# Changes to a minibinder against Required for excision 1-B domain containing

The target was the Euteleostomi protein Required for excision 1-B domain containing, or possibly one domain of it.

Target sequence: MSSPDVKSLVRRFYVLQAERVEAYKLFEEGHEAYLRTGPHYDFGHYRQLVHEITKAFCAISNEILEVKERLHRDFDRPDLSEHIEKLQRREKQKLELTAKLQLAKQSVQDHPDDEGCHEKVREIKQDIIKNKEALSEILQDFKYDSEEPE

Starting binder sequence: MSEEERERRRLEEFVRSEEFSELVEEVRRRHREGEIEEDELVDEAFELFEKVKGRFSKPHRGIFLLFIIFKIEFGLDPRRLFD

In silico complex, binder last:
């Protein structure tokens, strides 16, 4: 059953997810630019990037939490709220894997002939693919339940 | 063992140390007690990084900043970054 206020919260959730995707894109691009400044890494510019991106992730996460709580508390949709909770757990894993990938990529740049470093990058990329698949499944379930007729 | 591997090992050992845990927990404690506002936690993580960054080479400073911020802001275990 989808009321106009539930549809408004669902729409807000998708806007917030799009903002989070954009924040990850900016974070990745900024880290790549930082790596290109090696071996004299421009830490000051990277520090400013991390500060801005962290504030954005915190703001987005807080707004998504508000949507999650309102869906359960105000509209009796614990099904939708539960999907968002699962999503948030996978998003935390995504942030951790993103940091692991950044660390591994810097190791490859610092040790380009070390096959172990290259293998670590490949391993982390596989973990990211698996996490993206789990996120996609959660988002599909959320979409189905939010659009399901009563 | 290469110099980069030794430095990575030192960073991992520090992140796993009680010294690091105490530094992060002190920021968390000050936040819980209202000494640090929510919007100041990122700045506090950067200040903590400034205190300890001299222990590490330039290539690892960005990584260590990420460790501090993830621990303070997101409650993630930065030790998992080393597998």
């Amino acid at each position: 059953m989808s009321s106009p206020d539930v549809k408004s919260l669902v729409r807000r959730f998708y806007v917030l997810q799009a903002e989070r995707v954009e924040a990850y894109k900016l974070f990745e691009e900024g880290h790549e630019a930082y790596l290109r400044t090696g071996p004299h890494y421009d830490f000051g510019h990277y520090r400013q990037l991390v500060h801005e991106i962290t504030k954005a992730f915190c703001a987005i996460s807080n707004e998504i939490l508000e949507v999650k709580e309102r869906l359960h508390r105000d509209f009796d949709r614990p099904d939708l709220s539960e999907h968002i909770e699962k999503l948030q757990r996978r998003e935390k894993q995504k942030l951790e894997l993103t940091a692991k990938l950044q660390l591994a990529k810097q190791s490859v740049q610092d040790h380009p002939d070390d096959e172990g470093c290259h293998e670590k990058v490949r391993e982390i990329k596989q973990d990211i693919i698996k996490n993206k698949e789990a996120l996609s499944e959660i988002l599909q379930d959320f979409k189905y339940d939010s659009e399901e007729p009563e | 063992m290469s110099e980069e591997e030794r430095e990575r090992r030192r960073l991992e050992e520090f992140v796993r140390s009680e010294e690091f845990s105490e530094l992060v927990e002190e920021v968390r404690r000050r936040h819980r007690e209202g000494e640090i506002e929510e919007d100041e936690l990122v700045d506090e993580a950067f200040e903590l990084f400034e205190k300890v960054k001299g222990r590490f080479s330039k290539p690892h400073r960005g990584i260590f900043l990420l460790f501090i911020i993830f621990k303070i802001e997101f409650g993630l275990d930065p030790r998992r970054l080393f597998d």

All structures and effects on binding described here came from computation, not from measurement.

Step 1. E4→P + L76→I. The binder's E4, in helix 1, touched target H111 and lay near the like-charged D110, while its loop residue L76 rested on target K92, L95 and E96. The predicted effect was strongly positive, and both changes were carried forward. P4 packed against D110, I76 kept the leucine's partners, and binder R8 gained a hydrogen bond to target S107. Relief of charge repulsion may have helped, but neither change was tested alone.

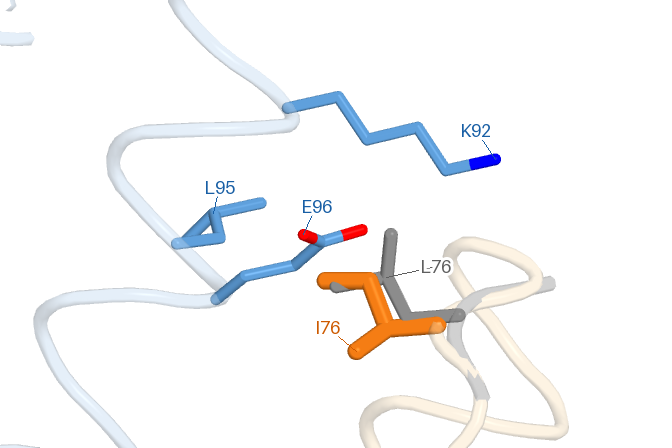
L76→I beside target K92, L95 and E96, with the old side chain in gray, the new one in orange and target residues in blue. These views use one predicted model apiece and draw its polar contacts as dashes; the discussion ignores those that don't recur across predictions.

Step 2. V42→A + F49→L. In binder helix 3, V42 lay against target T54 and K55, and F49 against target F43. The pair came out far behind the best design so far in the prediction and was dropped. L49 still reached F43, but A42 only grazed H51 and T54, and binder E50 lost its salt bridge to target R47. Smaller side chains probably left this helix less well seated.

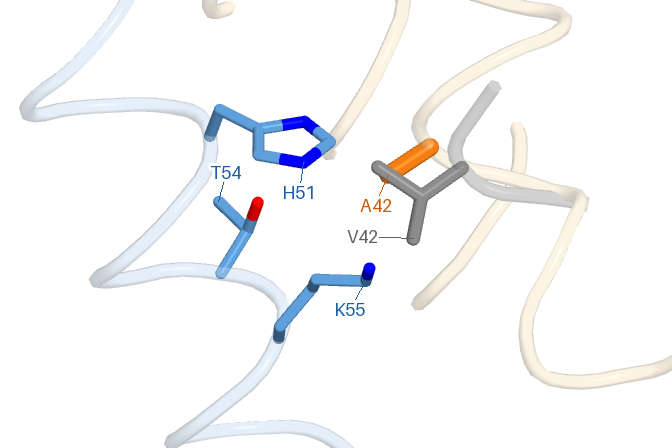
V42→A with target H51, T54 and K55.

Step 3. L65→M + F70→V. In binder helix 4, L65 contacted target F43, R47 and V50, and F70 contacted F27, L95 and A99. This variant was predicted to bind much more weakly and was not kept. M65 added target Y46 to its partners, whereas V70 retained only L95. Valine was probably too short to replace the ring, although methionine may have shared the blame.

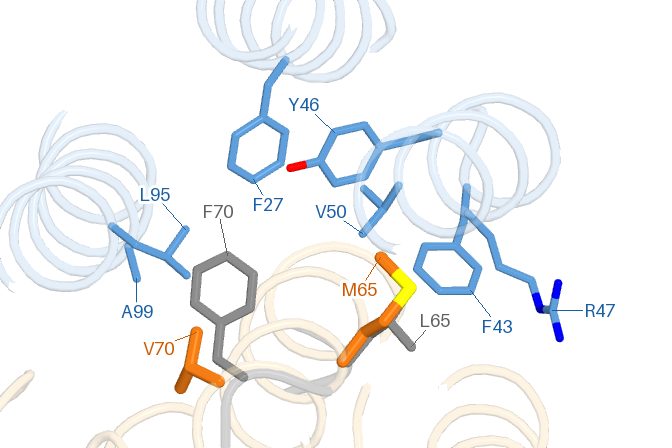
L65→M + F70→V among target F27, F43, Y46, R47, V50, L95 and A99.

Step 4. R8→Q + E73→L. Binder R8, in helix 1, touched target L103 and hydrogen-bonded to S107; E73, in helix 4, lay on T54 and C58. Together the changes were predicted to be highly damaging, so both were discarded. Q8 hardly reached S107, and L73 held only C58. The shorter glutamine apparently could not reproduce arginine's hydrogen bond, but the cost could have come from either site.

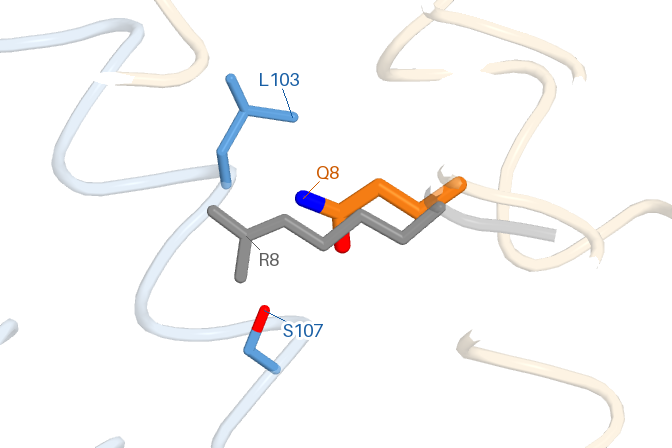
R8→Q near target L103 and S107.

Step 5. V42→I + F74→L. Binder V42 touched target T54 and K55, while F74, in helix 4, nestled against T54, F57, C58 and L95. The prediction put this pair well behind the best design so far, which stayed in place. I42 contacted H51 and T54, but L74 merely brushed C58, K92 and L95. The missing aromatic ring was a plausible cause, though it was not isolated.

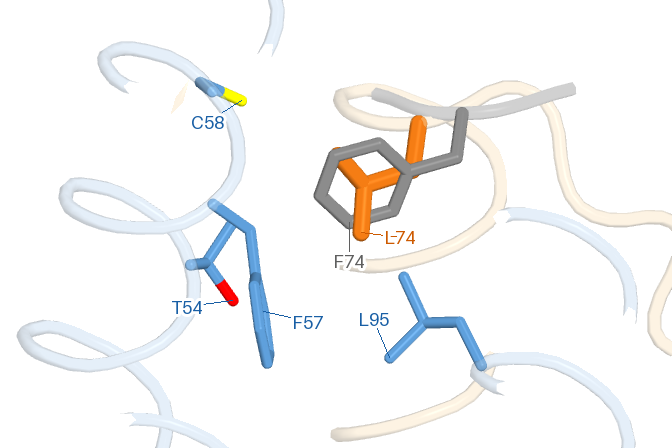
F74→L with target T54, F57, C58 and L95.

Step 6. F74→I + L81→R. The binder's F74 occupied the largely nonpolar patch at target T54, F57, C58 and L95, and L81, in helix 5, leaned on E96 and K100. The predicted effect was strongly negative, and neither change was retained. The binder could not be placed reliably, leaving its new contacts unknown. Isoleucine may have underfilled the ring's site, and arginine may have been repelled by K100.

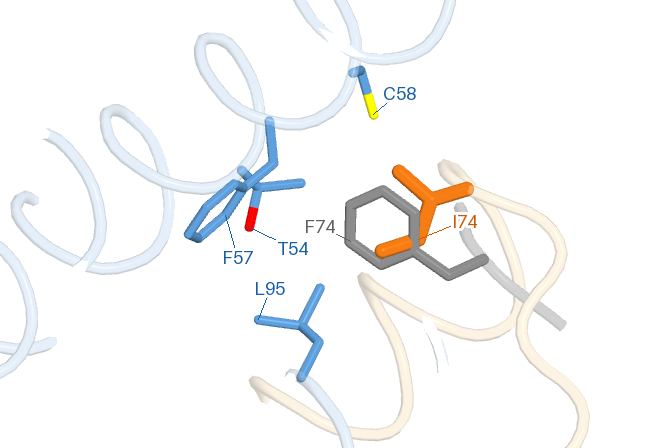
F74→I against target T54, F57, C58 and L95.

Step 7. L65→R. This binder leucine sat against target F43, R47 and V50. Arginine was predicted to be very damaging and was rejected. No dependable bound structure emerged. The change probably forced a positive charge into a nonpolar contact, right beside the target's own positively charged R47.

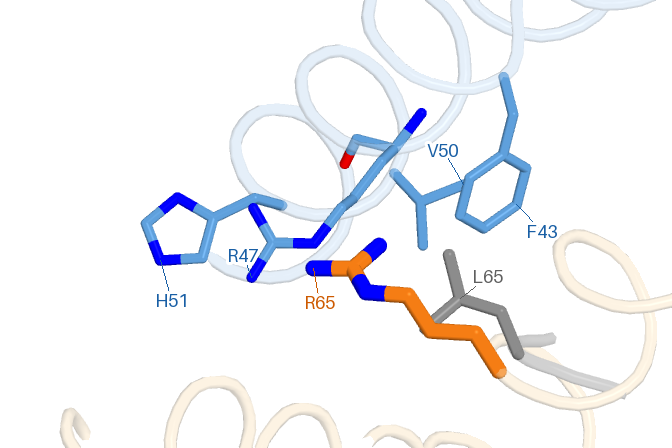
L65→R, overlaid on the earlier design's pose, with target F43, R47, V50 and H51.

Step 8. F82→H. The binder's F82, in helix 5, rested on target L103. With histidine, the design was predicted to bind far more weakly, so phenylalanine stayed. The variant's position on the target was uncertain. A smaller, more polar ring presumably made a poor partner for leucine, and it may also have disturbed the binder's own packing.

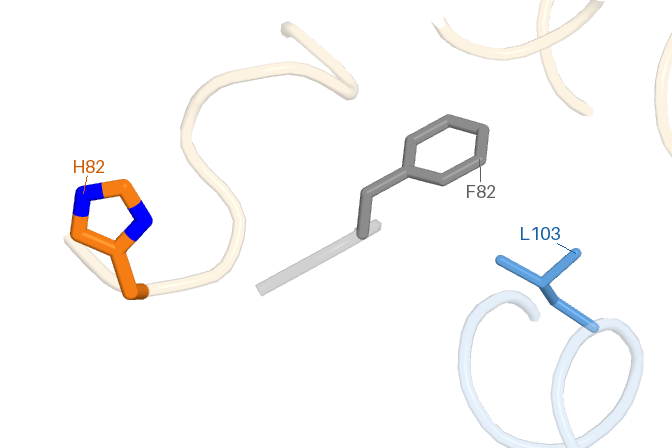
F82→H, overlaid on the earlier design's pose, next to target L103.

Step 9. P4→Q + F67→H. Binder P4 contacted target D110, while F67, in helix 4, only skimmed L103. The combination fell far behind in the prediction and was set aside. Q4 scarcely met D110, H67 had no consistent target partner, and the hydrogen bond from binder R8 to target S107 disappeared. Helix 1 may have shifted, or F67 may have mattered for the binder's fold.

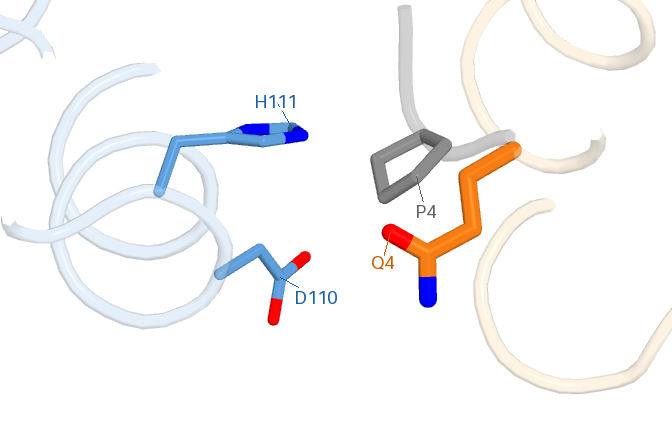
P4→Q near target D110 and H111.

Step 10. V42→L. The binder's valine lay against target T54 and K55. Leucine was predicted to be advantageous, and this variant became the best design so far. L42 kept those partners and added H51, although binder D43 lost its hydrogen bond to that histidine. Leucine's longer reach probably covered the patch more fully: neither alanine nor isoleucine had contacted K55.

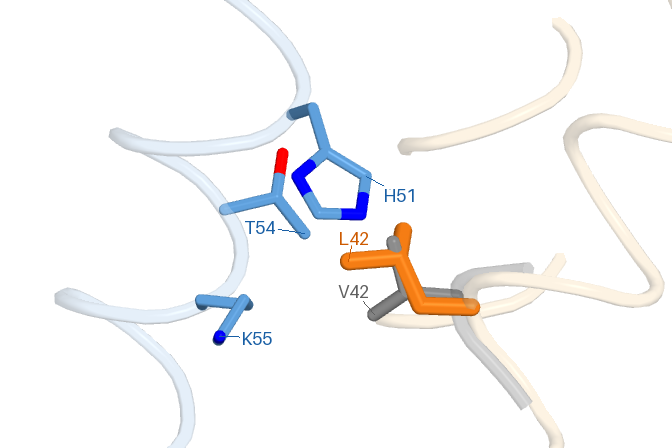
V42→L with target H51, T54 and K55.

Step 11. H60→R + E73→A. In binder helix 4, H60 lightly touched target Q106 and D110, and E73 packed against T54 and C58. A large negative effect was predicted, and the pair was abandoned. The complex was too uncertain to show new contacts. Alanine may have given up useful packing, or arginine may have crowded the interface edge.

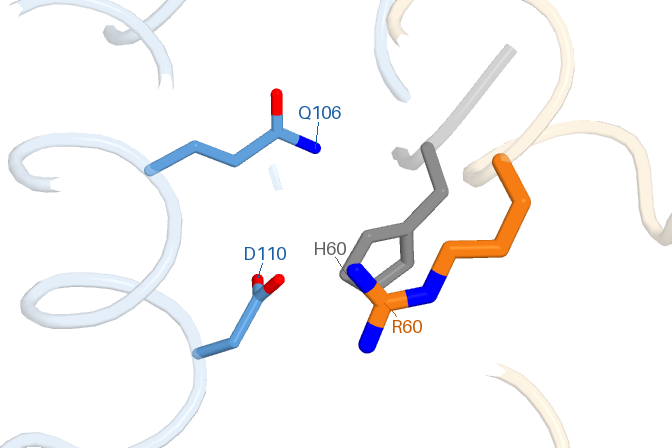
H60→R beside target Q106 and D110.

Step 12. G62→A + I69→V. Also in binder helix 4, G62 made only faint contact with target Y34, F43 and Y46, while I69 sat on V50 and T54. The pair came out ahead in the prediction, and both changes were carried forward. A62 now packed against that aromatic cluster, and V69 kept the isoleucine's partners. Binder K58 moved its hydrogen bond from target Y34 to the backbone of Y41. Alanine's methyl group may have filled a small gap and steadied the helix, but its contribution was not separated from valine's.

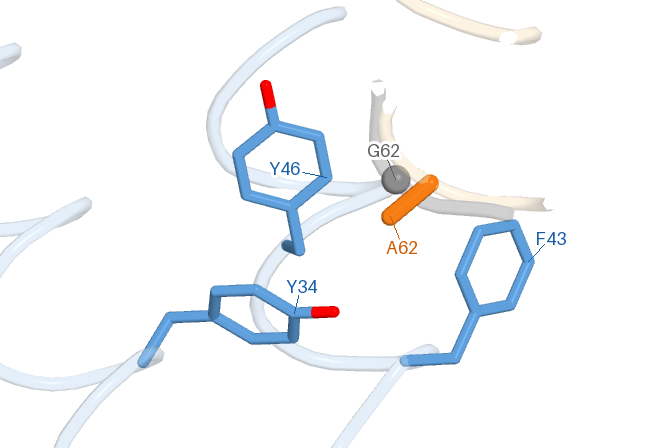
G62→A among target Y34, F43 and Y46.

Step 13. D43→Y + L66→S. Binder D43, in helix 3, now barely met target H51, and L66, in helix 4, contacted A99 and Q102. The variant was predicted to bind much more weakly and went no further. It had no trustworthy placement on the target. A small polar serine in mid-interface could have left a cavity, while the bulky tyrosine may have added a clash.

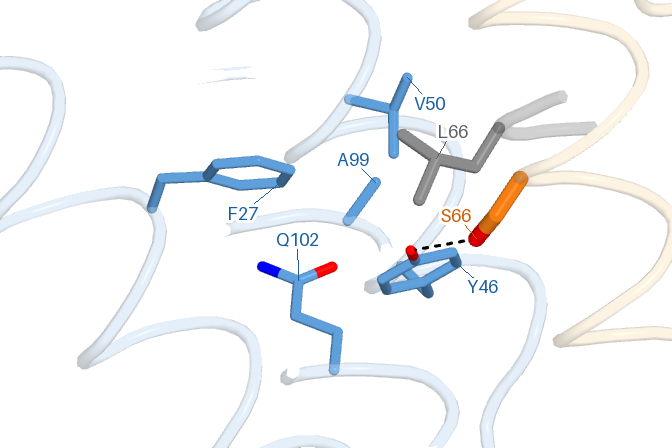
L66→S with target F27, Y46, V50, A99 and Q102.

Step 14. A62→E. The binder's alanine was tucked against target Y34, F43 and Y46. Glutamate came out far behind in the prediction, so alanine remained. E62 kept these contacts and even hydrogen-bonded to Y34, while binder L66 shifted from target Q102 to V50. Fitting a longer, charged side chain among the rings probably cost more than the hydrogen bond returned.

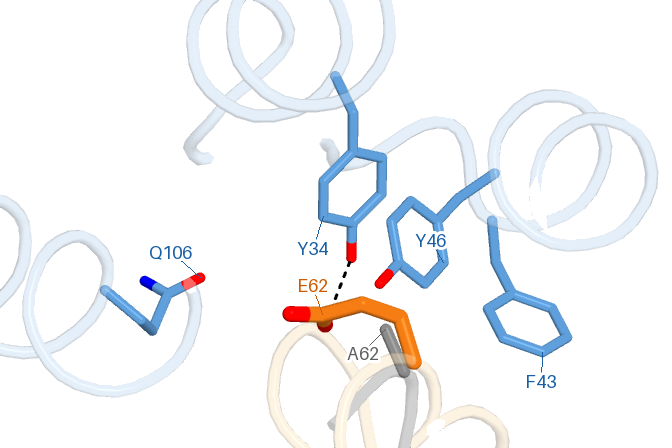
A62→E with target Y34, F43, Y46 and Q106.

Step 15. I76→V. This binder loop residue touched target K92, L95 and E96. Valine was predicted to be tolerated, with about the same binding, and the best design so far kept isoleucine. V76 contacted only E96, which suggested that reaching K92 and L95 from here added little.

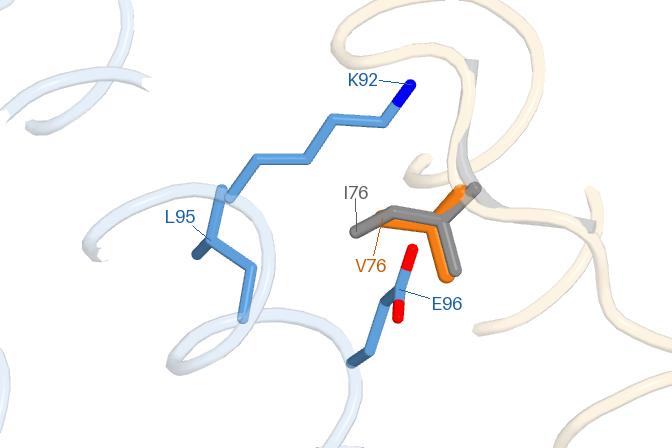
I76→V beside target K92, L95 and E96.

Step 16. P59→L. At the start of binder helix 4, P59 rested on target Y41 and Q106. The predicted effect was negative, and proline was retained. L59 kept both partners and added Q109, but binder K58 lost its hydrogen bond to the target Y41 backbone. Other hydrogen bonds formed, so the contacts did not readily explain the result. Proline's rigidity may have helped shape the start of the helix.

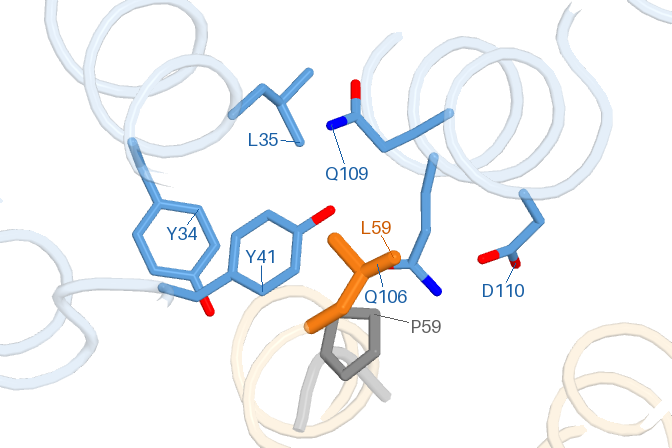
P59→L with target Y34, L35, Y41, Q106, Q109 and D110.

Step 17. A62→F. Binder A62 faced the rings of target Y34, F43 and Y46. Phenylalanine was predicted to be severely damaging and was not adopted. F62 additionally reached H31 and Q106, but binder K58 lost its Y41 hydrogen bond and F43 contact, and P59 came away from Q106. As with glutamate, the side chain was probably too large for the site, here displacing its neighbors.

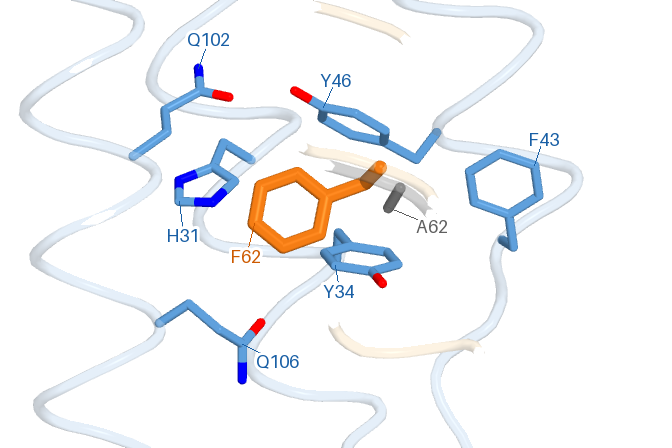
A62→F among target H31, Y34, F43, Y46, Q102 and Q106.

Step 18. F70→H + I76→E. Binder F70 lay against target F27, L95 and A99, and I76 against K92, L95 and E96. The pair trailed by a wide margin in the prediction and was dropped. No bound arrangement could be assigned with confidence. Histidine brought polarity to a nonpolar patch, and glutamate may have repelled E96; either could have been responsible.

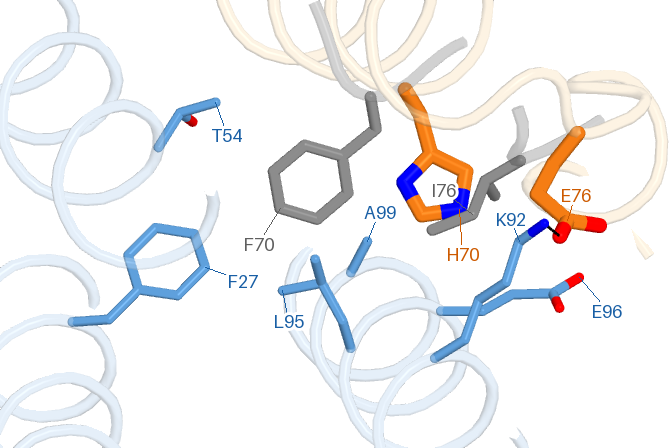
F70→H + I76→E with target F27, T54, K92, L95, E96 and A99.

The best design overall was that of step 12, carrying E4→P + V42→L + G62→A + I69→V + L76→I. It had a confidently modelled interface and was predicted to bind much more tightly than the starting design.

Final binder sequence: MSEPERERRRLEEFVRSEEFSELVEEVRRRHREGEIEEDELLDEAFELFEKVKGRFSKPHRAIFLLFIVFKIEFGIDPRRLFD

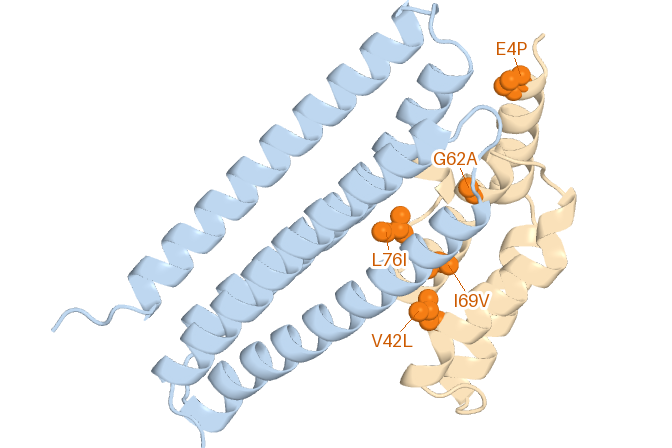
The whole final complex, with the target in pale blue, the binder in pale orange and side chains that differ from the start as orange spheres.

The predictions favored a largely nonpolar interface centered on binder helix 4. Single changes gave the clearest preferences: leucine at binder position 42 over target H51, T54 and K55; proline at 59 against Y41 and Q106; a small alanine at 62 among Y34, F43 and Y46; leucine at 65 against F43, R47 and V50; and phenylalanine at 82 on L103. At 76, isoleucine and valine served about equally.

Paired changes suggested, less firmly, keeping the binder's F70 on target F27, L95 and A99, its F74 on T54, F57, C58 and L95, and its L66 near A99 and Q102. They also supported retaining binder R8 for its hydrogen bond to target S107, E73 against T54 and C58, and an uncharged P4 beside D110. The salt bridges from binder E50 and R80 to target R47 and E96 were present in the final model but were never tested directly.

The predictions argued against charge at binder positions 62 and 65, bulk at 62, and smaller or more polar replacements for the phenylalanines at 70, 74 and 82. Extra contacts or a new hydrogen bond were not enough when a side chain seemed ill suited to its site.